Side-chain replacements in a minibinder directed at a DUF2190 family protein

An isoleucine near the C terminus of the target, a DUF2190 family protein from Alphaproteobacteria, lay at the centre of the site, surrounded by side chains from a 64-residue minibinder. Every structure and outcome described here was computed, and none rests on a binding measurement.

Target sequence: MLGDDGLPQQLQSGDAISVPTNAPSLRPAINGESVAIPFGTPVYASTGTGVKRGQANAKATAKIIGLVYDANVAAGATGSVAQGGILTGTTAQWDTVAGTTGGLAFGTYYFLDAANPGKLTATAPTTAGQVNVCVGSALSSTELEVDIELPILL

Starting binder sequence: SKELIIRLLAVLNRKQKYFRAPKKQAKEMEAFIERLVKNGSVELFGIYPDGDYVWYELRQKELN

The predicted pose of the binder on its target:
Amino acid sequence: MLGDDGLPQQLQSGDAISVPTNAPSLRPAINGESVAIPFGTPVYASTGTGVKRGQANAKATAKIIGLVYDANVAAGATGSVAQGGILTGTTAQWDTVAGTTGGLAFGTYYFLDAANPGKLTATAPTTAGQVNVCVGSALSSTELEVDIELPILL
Amino acid sequence: SKELIIRLLAVLNRKQKYFRAPKKQAKEMEAFIERLVKNGSVELFGIYPDGDYVWYELRQKELN
């Protein structure tokens, strides 16, 4: 027996109340690395099992599918990756993954780092052979609006 | 020039589809855009001269 929604659609979407919808859009992912990966780590879908730390030094490692949501994902464990919405961490967590001091810089765009795996940078890659991947922009020192863009091979 | 590359990347990162370059730099910009088209990063839809400027209509593509 298929239930139709059965309910008259009278609870209207016409309400004027703005509700904050800052929850990130999450997808489960197995940590395919042999080491733990921390909060905010940009990851790509490995040809093997799970996800691995992304890096903007090659096409394959730059196809980012999300940022690690969990504080830490042990090797082989399942965590969550944020694919959209607002990803909130501590300033210390952002400093670790993005090389910042005192958290993210409001209004700054963040990119997949070419020099180090699993890192972000505010300095957009521009060097031939690197890949430009914007992952989002900071709404505050703790909040990144995740919007992972298509890679641009330089 | 590195500055032009940064400006083009910013346009693409903001999902804008039009980029303007000075006409004097059009040869350099078109060489770079051609490389991006060739490697599959962007699609070029048009080149529109406009006085001392040239407009480029572009879109990012999914890499293979």

In the starting model, target Ile152 was met by binder Leu9 and Leu12 from the first helix, Leu36 from the second, Ser41 from a loop and Gln60 from the third strand. The first helix also reached target Thr126, Asn132 and the acidic pair Asp147 and Glu149, while the binder's tail lay beside target Lys59 and Lys63. Each mutant was made from, and compared with, the best design at that point, termed the parent.

1. E62P, in the binder's C-terminal loop, left predicted binding about the same. Both glutamate and proline rested against target Leu150, suggesting that this contact had no need of a charge. The starting design remained the parent.

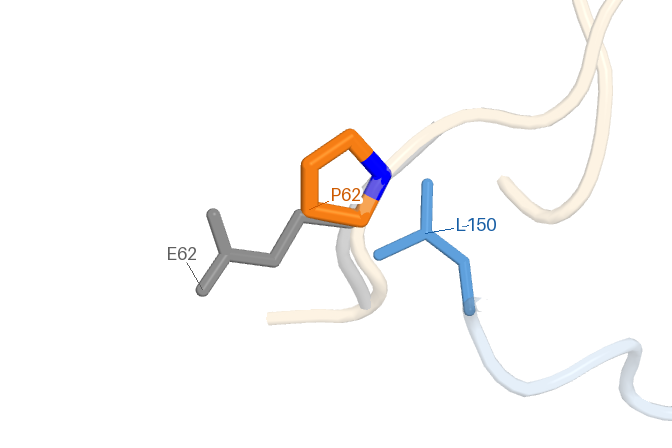
E62P beside target Leu150, with the old side chain in gray, the new one in orange and the target in blue. Throughout, dashed lines are the polar contacts of just the one model drawn; the description keeps to bonds found in a majority of the models.

2. K2E was computed to be neutral and was not kept. This residue at the start of the first helix only grazed target Thr126 in either form, which may be why reversing its charge mattered so little.

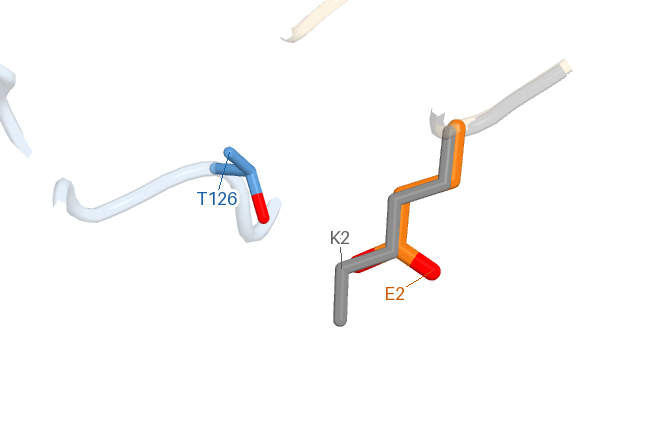
K2E beside target Thr126.

3. The L9Q mutant was predicted to bind far worse. In the parent, Leu9 projected from the first helix onto target Asn132, Ile152 and Leu154; with glutamine there, the binder could not be placed reliably. A polar amide probably suited this largely hydrophobic surface poorly, and leucine was retained.

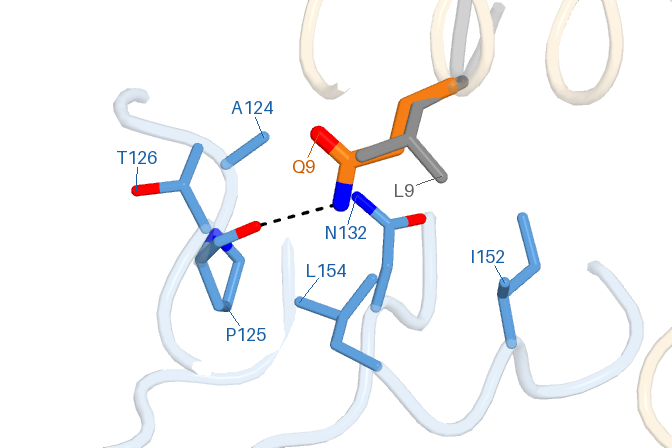
L9Q among target residues including Thr126, Asn132, Ile152 and Leu154.

4. With L12V, the binder performed on a par with the parent in silico. The shorter side chain still reached from the first helix to target Ile152. Elsewhere, binder Lys15 lost its salt bridge to target Asp147, and binder Gln60 its contact with Ile152, apparently at little net cost. The replacement was not adopted.

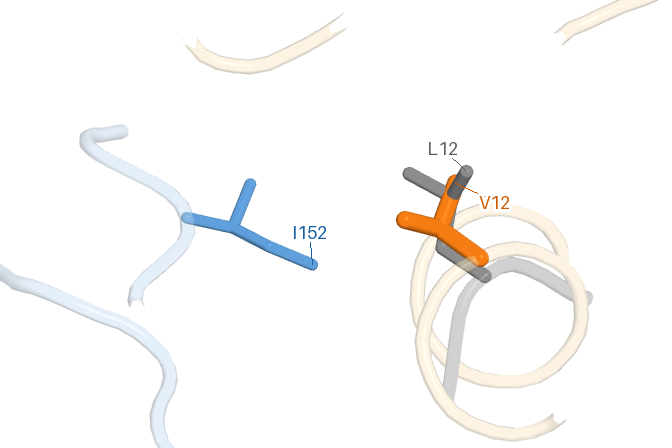
L12V beside target Ile152.

5. S41M/Q60F was computed to be strongly unfavorable and was discarded. Binder Ser41 and Gln60 had both touched target Ile152 while forming hydrogen bonds to the target backbone, at Leu153 and Leu150 respectively. The mutant gave no dependable arrangement of the two chains. Larger, nonpolar side chains may have crowded this stretch or left its backbone without partners, but the effects of the two replacements could not be separated.

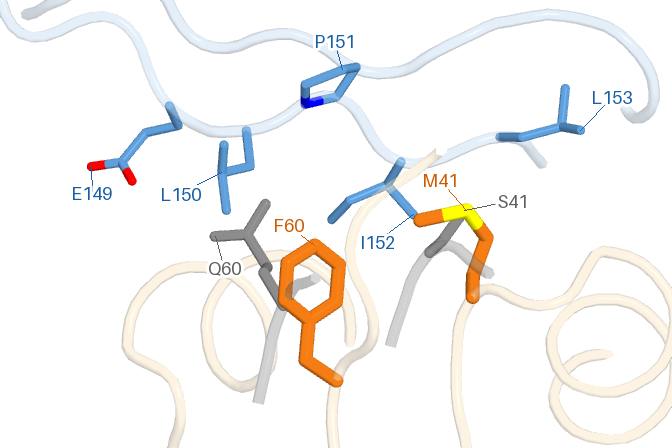
S41M/Q60F with target residues Glu149 through Leu153.

6. L12F/F32L made no appreciable difference to predicted binding, and the parent stood. Binder Phe12 kept the contact with target Ile152, while position 32 in the second helix gave up a marginal approach to target Leu154. Binder Asn13 gained a contact with target Tyr109, and the backbone of binder Leu63 a hydrogen bond to target Lys63. These gains may have offset the separation of binder Leu9 from target Leu154 and of binder Glu62 from target Leu150.

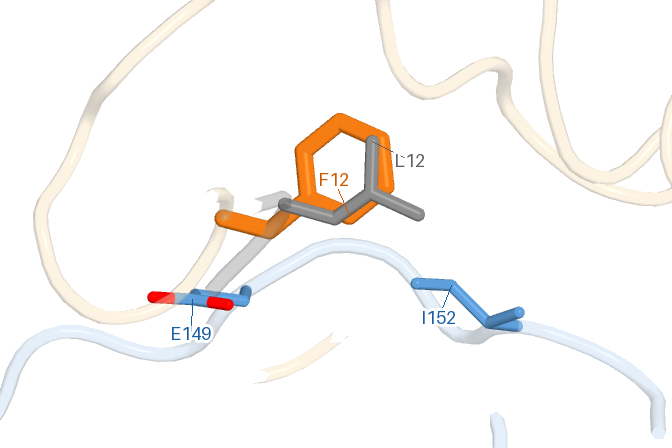
L12F with target Glu149 and Ile152.

7. I5N underperformed in silico and was set aside. Ile5, early in the binder's first helix, had lain against target Thr126, whereas the placement of the mutant was uncertain. Asparagine offers less nonpolar surface to a threonine methyl group and is a poorer helix former, and either property could have contributed.

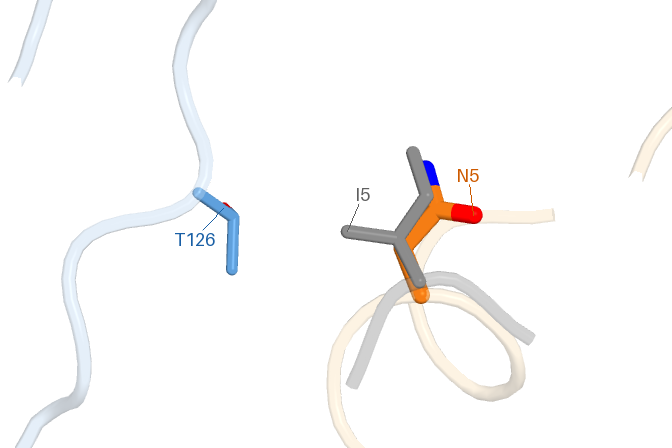
I5N beside target Thr126.

8. The E62K mutant was predicted to bind about as well as the parent, which was retained. Lysine leaned on target Leu150 as glutamate had, although binder Leu9 lost touch with target Asn132. With glutamate, proline and lysine all comparable, binder position 62 appeared indifferent to charge.

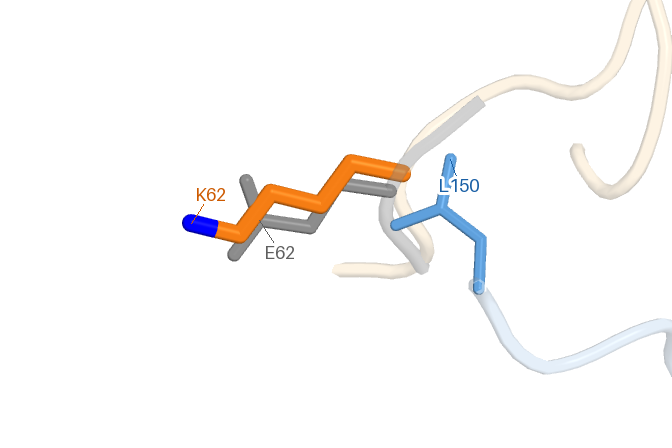
E62K beside target Leu150.

9. F45L outperformed the parent in silico. Neither side chain at this position in the binder's second strand made a persistent contact with the target. Binder Asn13 gained a contact with target Phe111, while binder Leu9 parted from target Asn132 and binder Gln60 lost its hydrogen bond to the backbone of target Leu150. These shifts did not readily explain the improvement, which may have arisen from packing within the binder. The mutant became the parent.

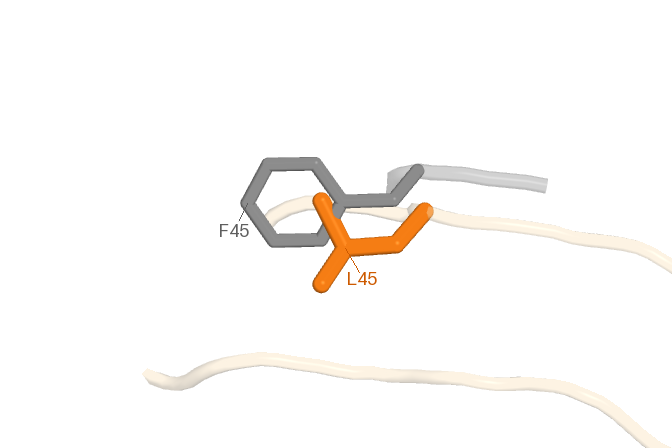
F45L, with no target residue near enough to be drawn.

10. For L63K, the computed effect was highly unfavorable. Leu63 in the binder's tail had nestled against target Lys59 and Pro151, and no trustworthy model of the mutant complex emerged. Lysine plausibly weakened this nonpolar contact while bringing a positive charge near target Lys59 and Lys63. It was not carried forward.

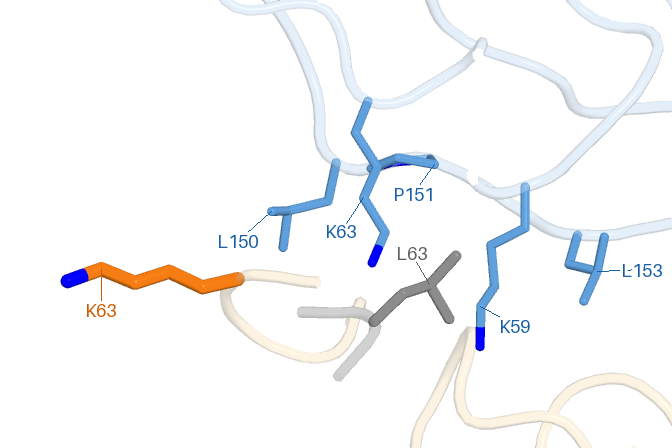
L63K laid onto the parent's pose, with target Lys59, Lys63, Leu150, Pro151 and Leu153.

11. K2E/R14K underperformed by a wide margin in silico and was dropped. In the parent's first helix, Lys2 had only brushed target Thr126, whereas Arg14 lay against target Tyr109; the mutant's position on the target was unresolved. Because K2E alone had been neutral in the starting design, R14K was the likelier cause. Lysine preserves the charge of arginine but lacks the flat guanidinium group that can lie along an aromatic ring.

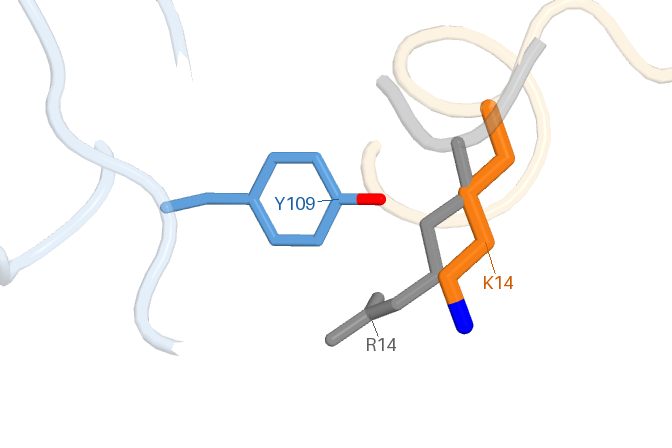
R14K beside target Tyr109.

12. N64H, at the binder's last residue, was computed to be neither favorable nor unfavorable. The parent's Asn64 made only glancing contact with target Lys59 and Lys63. His64 formed a hydrogen bond through its backbone to Lys59, but binder Lys15 lost a salt bridge to target Glu149, and the two changes may have cancelled. Asparagine stayed.

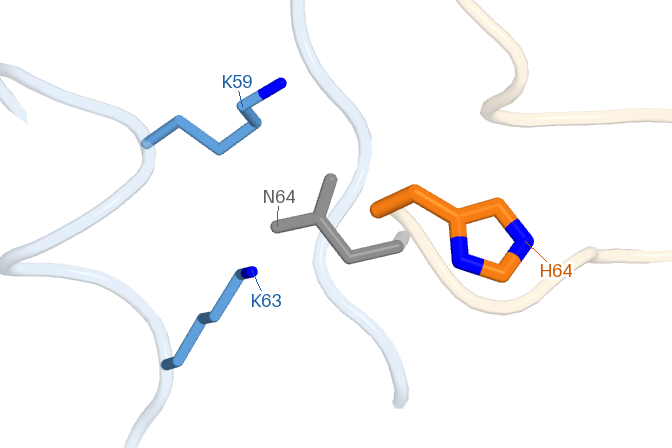
N64H with target Lys59 and Lys63.

13. The N13Q mutant was predicted to bind worse and was not kept. From the binder's first helix, Asn13 had formed a hydrogen bond to target Asn132 and touched target Phe111 and Cys134. Glutamine met target Tyr109 and Cys134 without that bond, and nearby binder Lys15 lost its salt bridge to target Asp147 and its packing against target Glu149. Gains elsewhere, including a restored hydrogen bond from binder Gln60 to the target backbone, did not compensate. The extra methylene probably carried the amide out of register with Asn132.

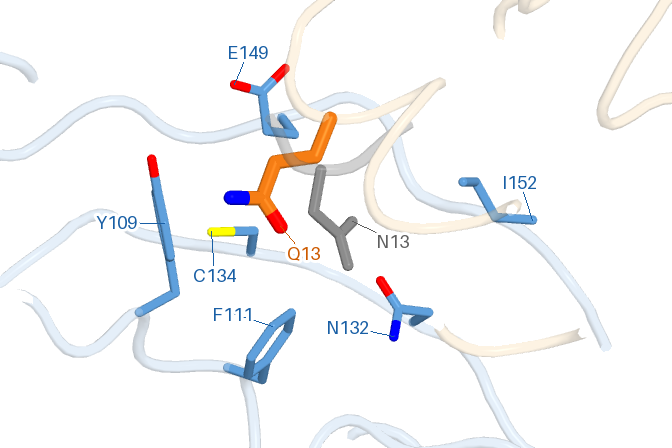
N13Q among target residues including Tyr109, Phe111, Asn132 and Cys134.

14. L63D severely underperformed in silico, leaving the parent in place. Binder Leu63 had contacted target Lys59 and Pro151, but the aspartate mutant could not be positioned with any certainty. A negative charge might have been expected to suit the neighbouring target lysines. Since both charges fared badly, loss of hydrophobic packing was a better common explanation than repulsion.

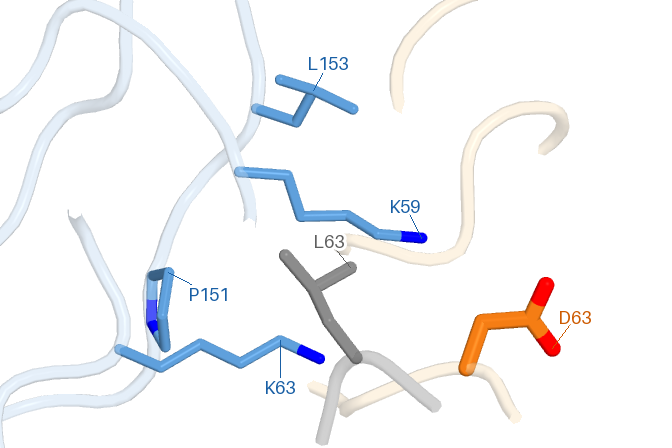
L63D superimposed on the parent's pose, with target Lys59, Lys63, Pro151 and Leu153.

15. E62P/L63I was computed to be favorable, and both replacements entered the parent. Binder Pro62 maintained the contact with target Leu150. Binder Ile63 kept those with target Lys59 and Pro151 and also reached target Lys63 and Leu153, although the salt bridge from binder Lys15 to target Glu149 was lost. As E62P alone had been neutral in the starting design, the gain more likely reflected the fit of the β-branched isoleucine, though proline may have helped in combination by stiffening the tail.

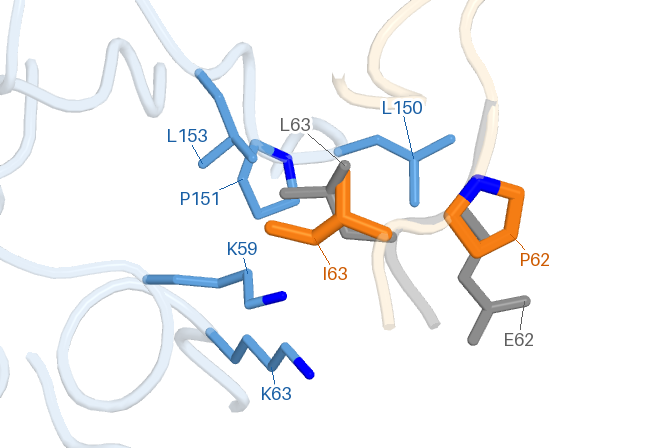
E62P/L63I with target Lys59, Lys63, Leu150, Pro151 and Leu153.

16. With S41N, the binder was predicted to bind much worse, and serine was retained. Asparagine preserved this loop's contact with target Ile152 and its hydrogen bond to the backbone of target Leu153, and even added packing against Leu153, so the local contacts did not account for the result. Farther away, binder Leu9, Asn13 and Lys15 lost contacts with target Thr126, Phe111 and Glu149 respectively. The larger side chain may have shifted the seating of the first helix.

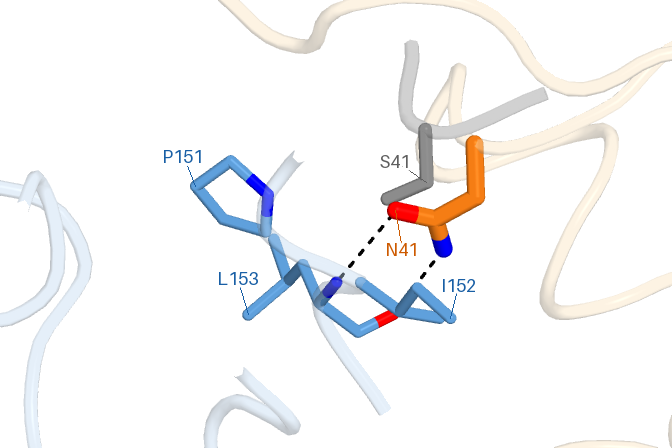
S41N with target Pro151, Ile152 and Leu153.

17. R14W was very unfavorable by computation and was rejected. Binder Arg14 had rested on target Tyr109, whereas the tryptophan mutant had no well-defined binding mode. Taken with K2E/R14K, this suggested that neither a positive charge nor a flat surface sufficed alone, and that arginine served by offering both on a long, flexible chain.

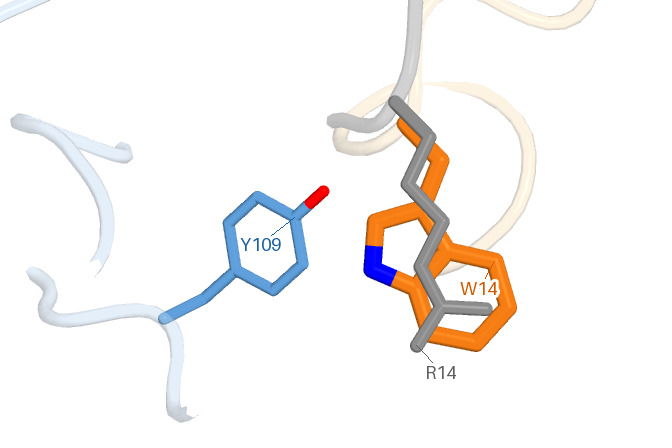
R14W beside target Tyr109.

18. The Q60K mutant was predicted to bind better and became the parent. Binder Gln60 had been touching only target Ile152. Lysine kept that contact, formed a salt bridge with target Glu149, and lay along target Leu150 with a hydrogen bond to its backbone. Around Glu149, binder Lys15 exchanged packing for a salt bridge and binder Asn13 gained a contact, while binder Leu9 and Asn13 left target Thr126 and Phe111 respectively. Lysine seemed suited to this boundary, where its methylenes could cover nonpolar residues and its amine could reach an acid.

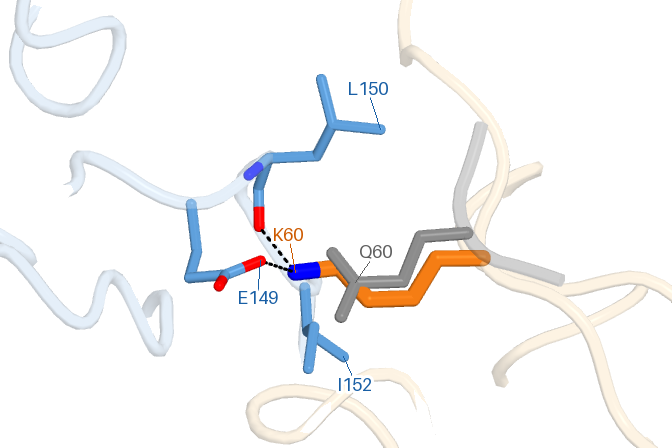
Q60K with target Glu149, Leu150 and Ile152.

19. N64W underperformed the parent in silico and was not adopted. The backbone of binder Asn64 had formed hydrogen bonds to target Lys59 and Lys63. Tryptophan replaced these with packing against both lysines and target Pro151, while binder Ile63 gained a backbone hydrogen bond to target Lys59 and lost its contact with target Lys63. Since histidine had been tolerated in an earlier parent, the bulk of the indole may have disturbed the tail.

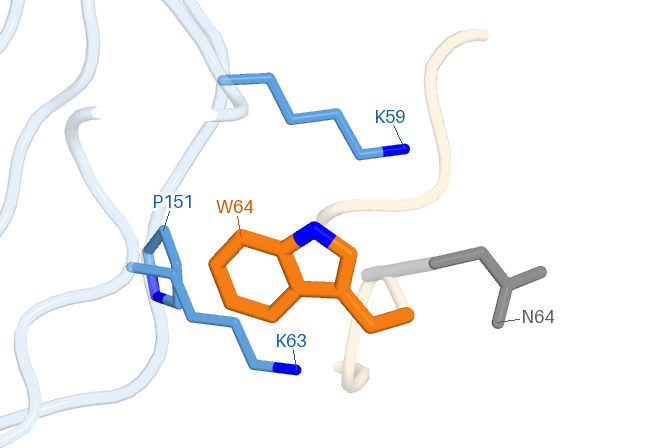
N64W with target Lys59, Lys63 and Pro151.

The best design overall was mutant 18, which carried F45L/Q60K/E62P/L63I. It was predicted to bind far better than the starting design, and its interface was modelled with confidence.

Final binder sequence: SKELIIRLLAVLNRKQKYFRAPKKQAKEMEAFIERLVKNGSVELLGIYPDGDYVWYELRKKPIN

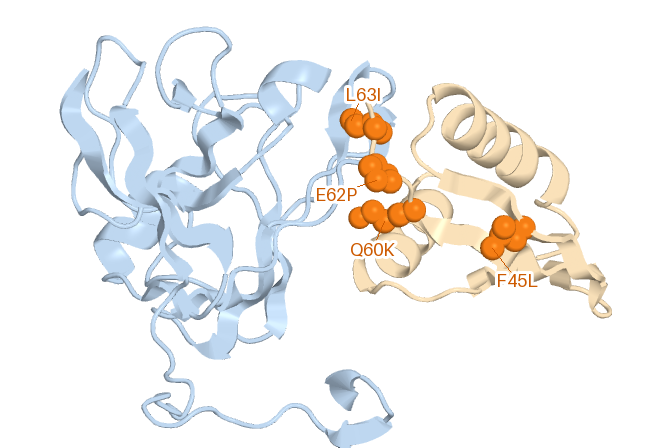
The whole final complex, with the target in pale blue, the binder in pale orange and the side chains that differ from the start as orange spheres.

Overall, the predictions favored a binder that enclosed the target's C-terminal segment in nonpolar side chains while forming hydrogen bonds to its backbone. Binder Leu9, Leu12 and Leu36 surrounded target Ile152, binder Asn39 and Ser41 bonded to the backbone of target Leu153, and binder Ile5 and Ile6 covered target Thr126, although positions 6, 36 and 39 were never varied. Binder position 63 called for an aliphatic side chain against target Pro151, with isoleucine following Pro62 the best arrangement tried. Away from the interface, leucine was preferred to phenylalanine at binder position 45.

At the polar margin, the models favored lysine at binder position 60, which joined binder Lys15 opposite the acidic patch of target Asp147 and Glu149. They also favored the short amide of binder Asn13 against target Asn132 and, by inference, binder Arg14 against target Tyr109. Binder positions 2, 12 and 62 tolerated the alternatives tried, though only hydrophobic ones were examined at 12. The changes computed to be worth avoiding in the binder were polar residues at 5 and 9, a charge of either sign at 63, larger side chains at 13 and 41, the loss of arginine at 14, and tryptophan at 64.